# Fitting a minibinder to a Bacteroidota short-chain dehydrogenase

A lysine projects from a helix of the target, a short-chain dehydrogenase from Bacteroidota, offering a positive charge on a long hydrocarbon stem. Beside it lie hydrophobic strand residues bordered by charged side chains.

Target sequence: MTTEQIEKFISPEHISKKPVRISFKTRNNVVGLFLDVADFNDLKAKNFWRVVLESNIEDWKKSQNMSLARIFNGAEFTRLAPFNEK

Starting minibinder, 81 residues: GEEEEGEAFSPADLRLRTRIVAEAASQYLSPGRRRRYVRRFLRALRRAPPGEQYRVFLRYYRAYNDPSGAAEAAELEAEEQ

Predicted complex (target, then binder):
């Protein structure tokens, strides 16, 4: 996906608030929380995004330890969708 | 996608991509091994033609930022032999 497509989807409503289901070209789908930390604009300019994978979201909320976040290449995304876990 | 083909990385772009590679590796490698991995990445960039730098970046990035990262890391290590 392009930077513009990804930014439009994750808008203020999802960033740091709601997890997103991410589909990829060549790997399994993941669920994760997009972050808007200090380097957000630098990474976005190259279509890179910080994402906390679902299994680490609770630990991230407690510690805000950046080692819990991964950096993903938005060019590898094929689709973004809301994730509503029950 | 949005690929950066045919051009060498600017100094600012190189710094950002080196950080991306280092952070991906930090999920799996100790600080000493991470520094060695980053040095290998930078050496591979210097040896590559300008048009191939993006491919070198993707290879080193994906080795530790993909669910199949262990397989990619093993492939990179085999090439060192």
């Amino acid at each position: 996906m392009t930077t513009e497509q990804i930014e439009k989807f994750i808008s203020p409503e999802h960033i740091s608030k709601k997890p997103v289901r991410i589909s990829f070209k060549t790997r399994n789908n993941v669920v994760g929380l997009f972050l808007d930390v200090a380097d957000f604009n630098d990474l976005k300019a190259k279509n890179f995004w910080r994402v906390v994978l679902e299994s680490n979201i609770e630990d991230w909320k407690k510690s805000q330890n950046m080692s819990l976040a991964r950096i993903f290449n938005g060019a590898e995304f094929t689709r973004l969708a809301p994730f509503n876990e029950k | 996608g949005e690929e950066e083909e045919g051009e060498a990385f600017s100094p600012a772009d190189l710094r950002l991509r080196t950080r991306i590679v280092a952070e991906a590796a930090s999920q799996y490698l100790s600080p000493g091994r991470r520094r060695r991995y980053v040095r290998r990445f930078l050496r591979a960039l210097r040896r590559a033609p300008p048009g191939e730098q993006y491919r070198v970046f993707l290879r080193y990035y994906r080795a530790y930022n993909d669910p199949s990262g262990a397989a990619e890391a093993a492939e990179l290590e085999a090439e060192e032999q």

Every structure and outcome here comes from a computational prediction, and none is measured.

That lysine is the target's Lys46. Initially, binder helix 1 runs past it and across target Phe48 and Ile71, while helix 3 meets Phe48 and the strand from Arg70 to Asn73. All mutations are in the binder, and each step is compared with the running best.

## 1. Position 17

Changing arginine 17 to phenylalanine in helix 1 is predicted to boost binding greatly. The arginine holds a positive charge near target Lys46, whereas the ring rests against that lysine, probably replacing repulsion with nonpolar contact. Although binder Glu4 loses its salt bridge to Lys46, this becomes the running best.

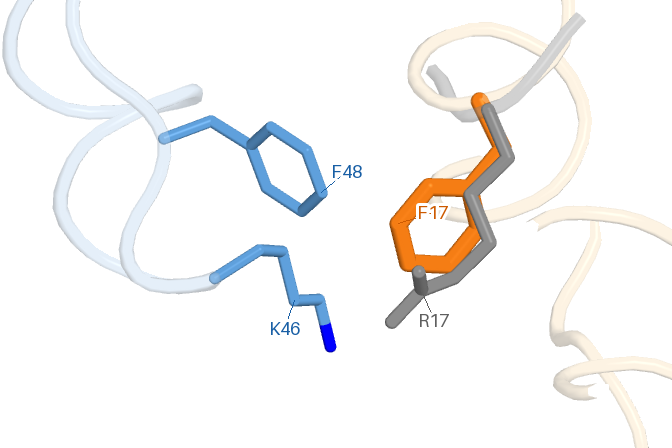
Arginine 17 to phenylalanine beside target Lys46 and Phe48, with the old side chain gray, the new one orange and target residues blue. Dashes in these pictures mark polar contacts in a single prediction; the discussion ignores those that don't recur across predictions.

## 2. Positions 17, 54, 61 and 67

Phenylalanine 17 to arginine, tyrosine 54 to histidine, tyrosine 61 to phenylalanine and proline 67 to glycine together give a poorer predicted binder. Positive charge returns beside target Lys46, and position 61 in helix 3 loses its hydrogen bonds to the backbone of target Ile71 and Asn73. Positions 54 and 67 give up faint contacts, so several causes are possible.

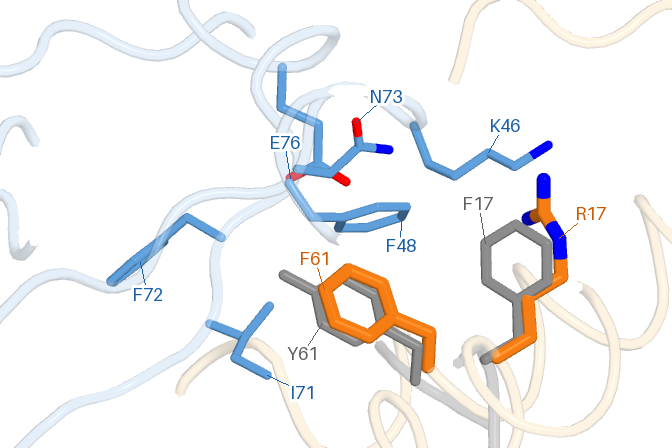
Tyrosine 61 to phenylalanine and phenylalanine 17 to arginine, with target Lys46, Phe48, Ile71 and Asn73.

## 3. Position 16

Mutating leucine 16 to methionine is predicted to diminish binding. This helix 1 side chain keeps touching target Leu43 but shifts from Asp42 to Lys46. Branched leucine may fit the target helix better than the more flexible methionine.

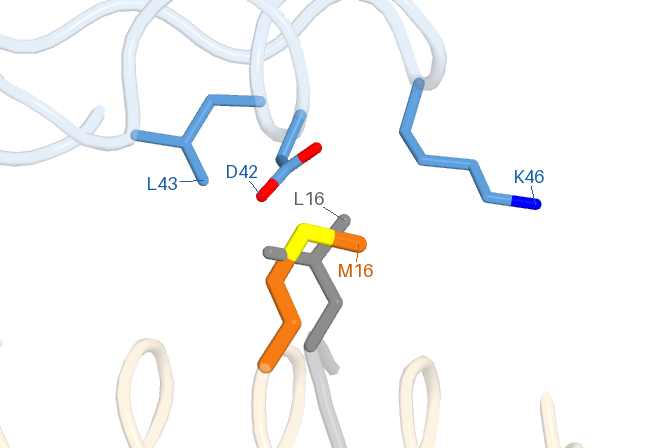
Leucine 16 to methionine, near target Asp42, Leu43 and Lys46.

## 4. Positions 7 and 72

With glutamate 7 to arginine and glutamate 72 to leucine, the design is a better predicted binder, and both are carried forward. Their own contacts do not explain it: Leu72 in helix 4 makes no lasting contact, and Arg7 brings a like charge near target Lys46. However, the binder's N-terminal loop now engages that lysine, Gly1 through a hydrogen bond between backbones and Glu4 through packing and a salt bridge, so the benefit may be indirect.

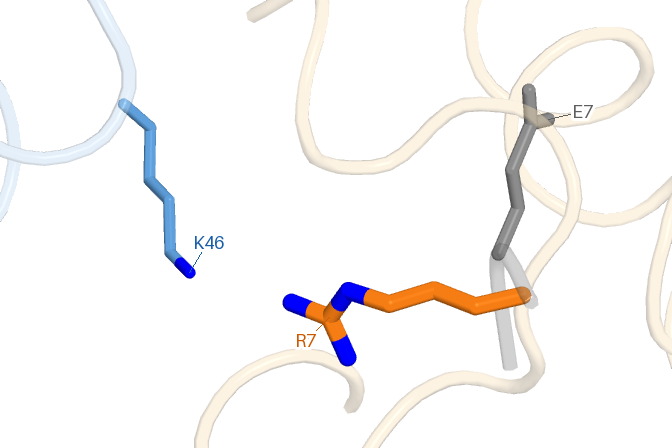
Glutamate 7 to arginine, with target Lys46.

## 5. Position 1

Changing glycine 1 to tyrosine makes a much poorer predicted binder. The backbone hydrogen bond to target Lys46 disappears, binder Glu4 stops lying against that lysine, and the tyrosine finds no steady partner. A bulky first residue may keep the loop from settling.

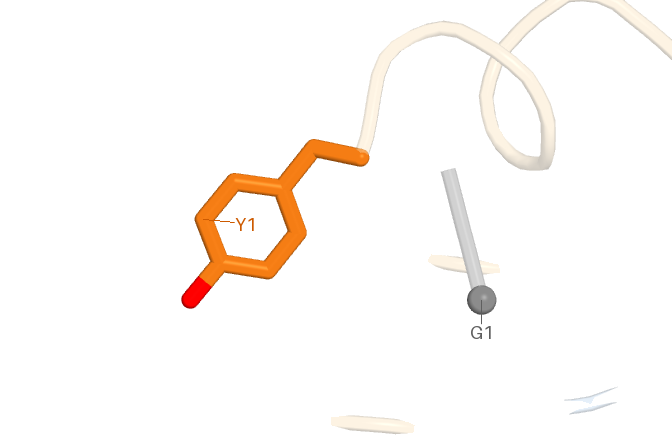
Glycine 1 to tyrosine, with the old binder overlaid on the new pose.

## 6. Positions 17, 23, 65 and 66

Combining phenylalanine 17 to asparagine, glutamate 23 to valine, asparagine 65 to aspartate and aspartate 66 to isoleucine is predicted to diminish binding sharply. The binder can no longer be placed reliably, so its new contacts cannot be read. Removing the ring beside target Lys46 and the carboxylate paired with target Arg50 could both contribute.

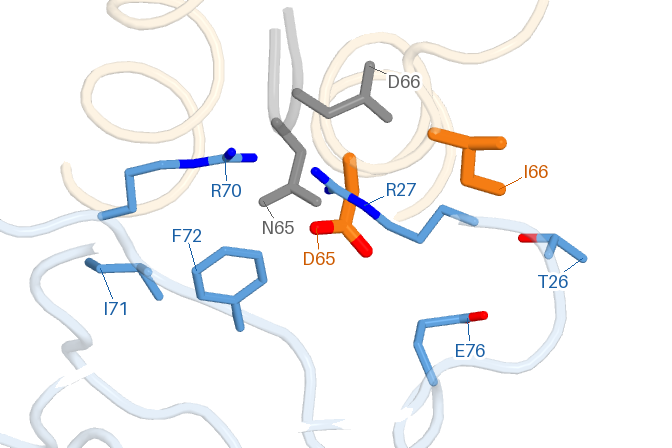
Asparagine 65 to aspartate and aspartate 66 to isoleucine, with target Arg27, Arg70 and Glu76.

## 7. Position 17

On its own, phenylalanine 17 to arginine yields a far poorer predicted binder. Like charges again meet at target Lys46, and the binder's N-terminal loop loses part of its hold there. This mirrors step 1 and supports the inference that the lysine prefers a nonpolar neighbour at this position.

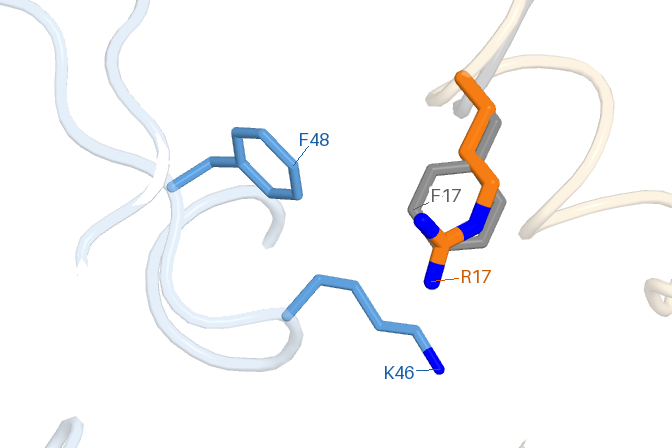
Phenylalanine 17 to arginine, beside target Lys46 and Phe48.

## 8. Positions 24, 27, 61 and 65

Alanine 24 to threonine, glutamine 27 to histidine, tyrosine 61 to phenylalanine and asparagine 65 to aspartate are together predicted to boost binding, and all four join the running best.

In helix 1, Thr24 grazes target Ile71, and position 27 moves its hydrogen bond from the backbone of target Ser67 to that of Ala69. In helix 3, Phe61 gives up the tyrosine's hydrogen bonds but nestles among target Phe48, Ile71 and Phe72. Binder Asp65 gains a salt bridge and a backbone hydrogen bond with target Arg27, although it sits near the target's acidic Glu76. The ion pair and nonpolar fit plausibly outweigh the costs, but no single mutation can take the credit.

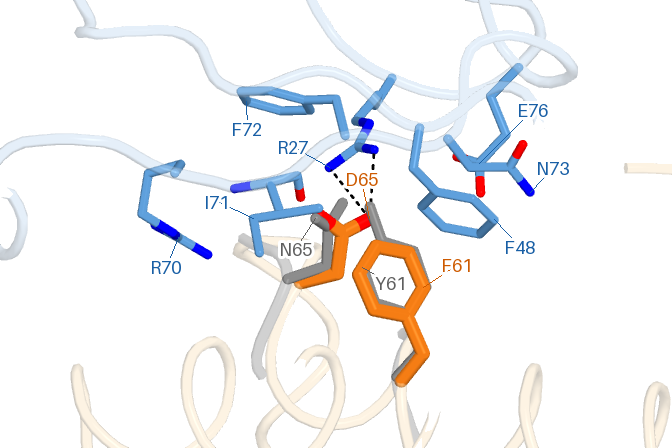
Tyrosine 61 to phenylalanine and asparagine 65 to aspartate, with target Arg27, Phe48, Ile71, Phe72 and Glu76.

## 9. Positions 19, 61, 62 and 65

Arginine 19 to aspartate, phenylalanine 61 to leucine, arginine 62 to methionine and aspartate 65 to alanine leave a poorer predicted binder. Positions 19, 62 and 65 lose their salt bridges to target Asp39, Glu76 and Arg27, respectively, and the smaller Leu61 reaches only target Phe48. Both charge pairing and nonpolar coverage probably suffer.

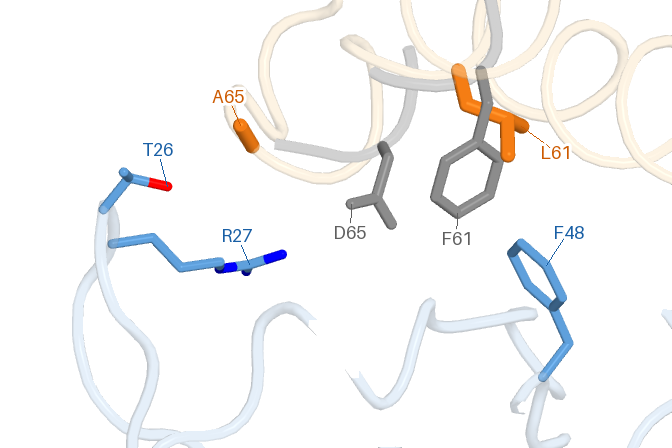
Aspartate 65 to alanine and phenylalanine 61 to leucine near target Thr26, Arg27 and Phe48, with the old binder overlaid on the new pose.

## 10. Positions 13 and 61

Pairing aspartate 13 to serine with phenylalanine 61 to serine is predicted to diminish binding greatly. In helix 1, Ser13 offers target Lys46 a hydrogen bond in place of a salt bridge. Binder Ser61 loses touch with target Phe48, Ile71 and Phe72, presumably leaving that greasy patch poorly covered.

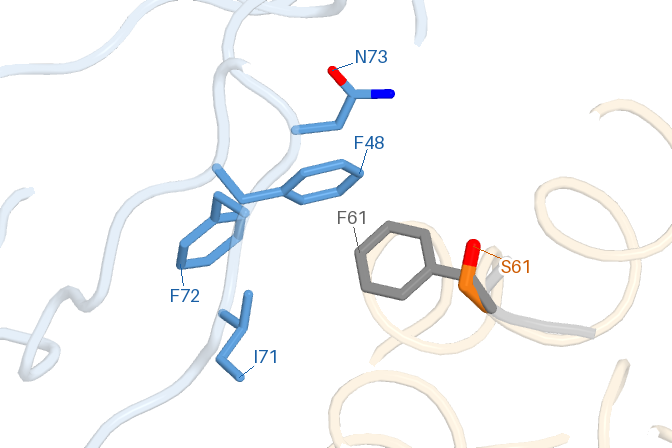
Phenylalanine 61 to serine, with target Phe48, Ile71, Phe72 and Asn73.

## 11. Positions 17, 27, 61 and 72

Reverting phenylalanine 17 to arginine, histidine 27 to glutamine, phenylalanine 61 to tyrosine and leucine 72 to glutamate produces a poorer predicted binder. Tyr61 recovers its hydrogen bonds to the target backbone, Gln27 bonds to target Arg70, and Glu72 stays out of contact. Given step 7, Arg17 beside target Lys46 is the likeliest liability.

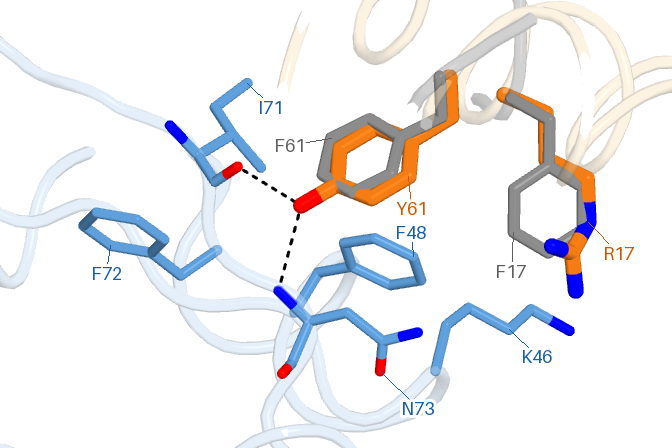
Phenylalanine 61 to tyrosine and phenylalanine 17 to arginine, with target Lys46, Phe48, Ile71 and Asn73.

## 12. Positions 16 and 27

After leucine 16 to asparagine and histidine 27 to phenylalanine, the design is a much poorer predicted binder. Where the leucine leans on target Asp42 and Lys46, the asparagine only brushes Asp42. Binder Phe27 lies against target Ser67 and Arg70 but cannot make histidine's hydrogen bond to the Ala69 backbone. Either loss could be responsible.

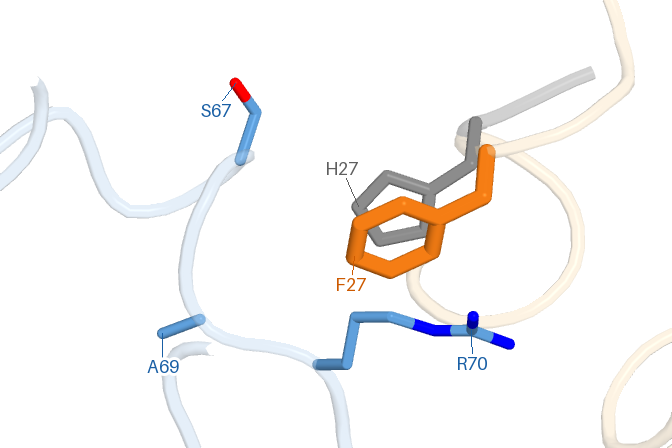
Histidine 27 to phenylalanine, near target Ser67, Ala69 and Arg70.

## 13. Positions 4, 16, 28 and 57

Glutamate 4 to tyrosine, leucine 16 to asparagine, tyrosine 28 to tryptophan and phenylalanine 57 to alanine are predicted to diminish binding steeply. Position 4 loses its salt bridge to target Lys46, 16 its contact with Asp42, 28 its light touch on Arg70, and 57, in helix 3, its hold on Phe48. These effects cannot be separated.

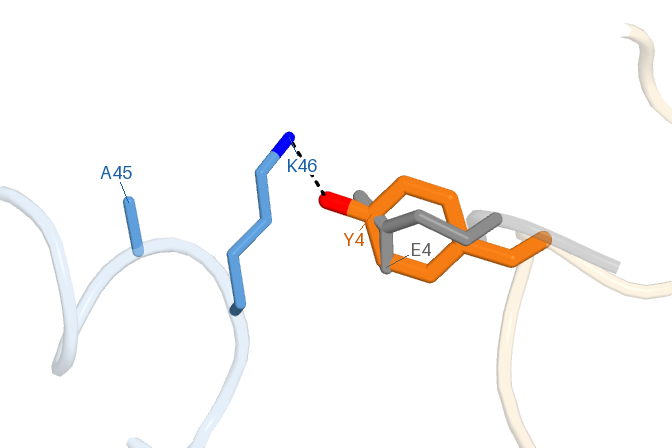
Glutamate 4 to tyrosine, beside target Ala45 and Lys46.

## 14. Positions 17, 19, 54 and 57

Phenylalanine 17 to tyrosine, arginine 19 to lysine, tyrosine 54 to tryptophan and phenylalanine 57 to arginine make a far poorer predicted binder. The first two still engage target Lys46 and Asp39, respectively, and position 54 loses only glancing contacts. Suspicion therefore falls on binder Arg57, which trades ring contact with target Phe48 for a hydrogen bond to the Lys46 backbone, though it is not tested alone.

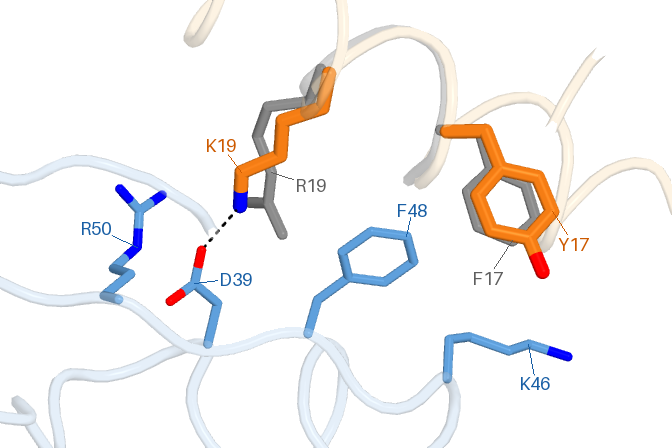
Arginine 19 to lysine and phenylalanine 17 to tyrosine, with target Asp39, Lys46, Phe48 and Arg50.

## 15. Positions 3, 54, 57 and 64

Together, glutamate 3 to tyrosine, tyrosine 54 to isoleucine, phenylalanine 57 to tyrosine and tyrosine 64 to tryptophan are predicted to diminish binding severely. Three lie in helix 3, where the old residues meet target Phe48, Arg70 and Asn73. The new complex is too uncertain for its contacts to supply an explanation.

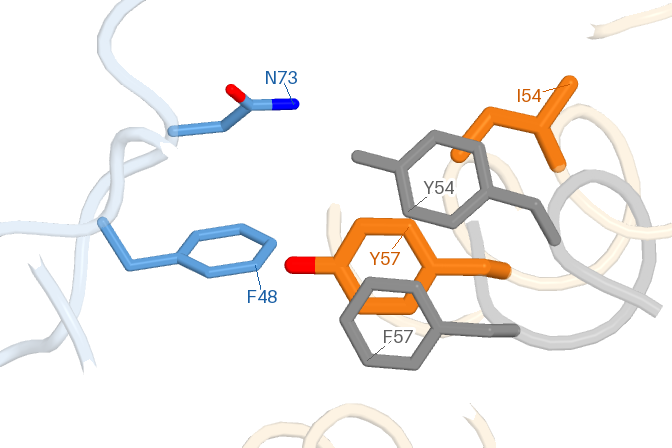
Phenylalanine 57 to tyrosine and tyrosine 54 to isoleucine, with target Phe48 and Asn73.

## 16. Position 1

Mutating glycine 1 to glutamate gives a poorer predicted binder. The glutamate merely skims the target's Glu4, Ala45 and Lys46, the backbone hydrogen bond is gone, and the binder's own Glu4 releases Lys46. As with tyrosine, adding a side chain seems to unsettle the loop, even when its charge complements the lysine.

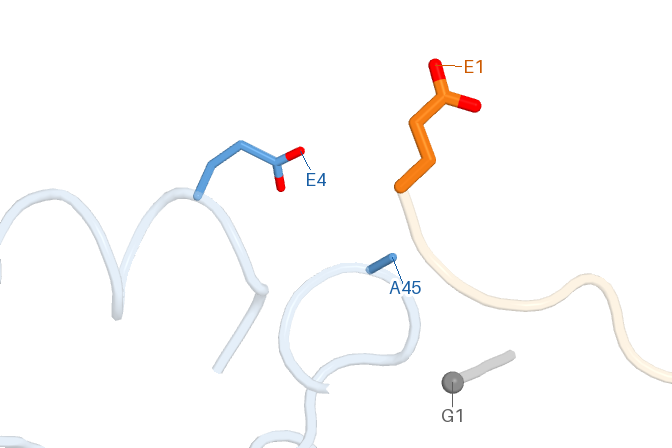
Glycine 1 to glutamate near target Glu4 and Ala45, with the old binder overlaid on the new pose.

## 17. Position 42

Changing leucine 42 to arginine leaves predicted binding essentially unchanged, and the mutation is not kept. Neither side chain at this helix 2 position makes steady contact with the target. A salt bridge appears between binder Asp66 and target Arg27 without evident benefit.

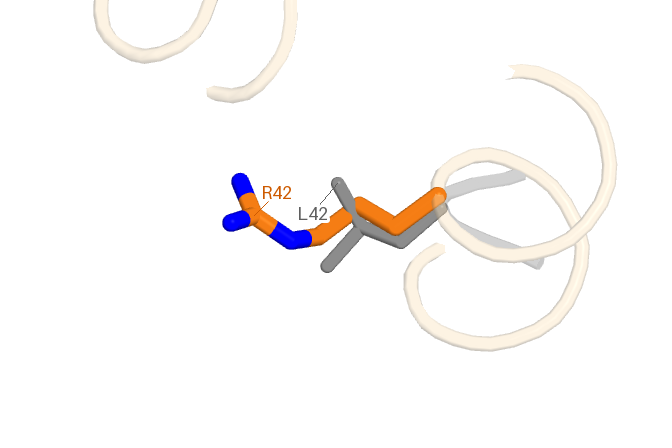
Leucine 42 to arginine in the binder.

## What the target wants

The overall best is the design from step 8, a far better predicted binder than the start. It carries Arg7, Phe17, Thr24, His27, Phe61, Asp65 and Leu72.

Final sequence: GEEEEGRAFSPADLRLFTRIVAETASHYLSPGRRRRYVRRFLRALRRAPPGEQYRVFLRYFRAYDDPSGAALAAELEAEEQ

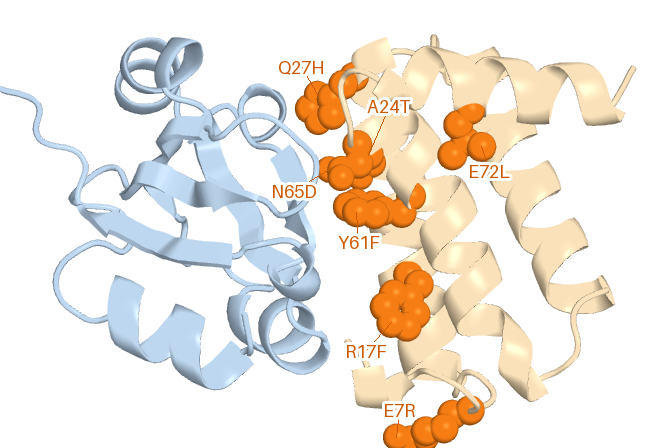
The final complex, with the target pale blue, the binder pale orange and side chains that differ from the start as orange spheres.

The predictions favor surrounding target Lys46 with nonpolar side chains, the binder's Phe17 and Leu16, while Glu4 and Asp13 answer its charge and Gly1 bonds to its backbone. Positions 1, 16 and 17 have the clearest support, because each is mutated alone.

On the less direct evidence of contacts and combined mutations, they also favor covering target Phe48, Ile71 and Phe72 with hydrophobic residues, here Ile20, Phe57 and Phe61, and keeping a hydrogen-bonding side chain at 27. Around that patch, binder Arg19, Glu23, Arg62 and Asp65 pair with target Asp39, Arg50, Glu76 and Arg27, respectively.

The predictions argue against arginine at 17, methionine at 16 and replacing the first glycine. More tentatively, they disfavor asparagine at 16, small or charged replacements for the rings at 57 and 61, and stripping away the surrounding salt bridges.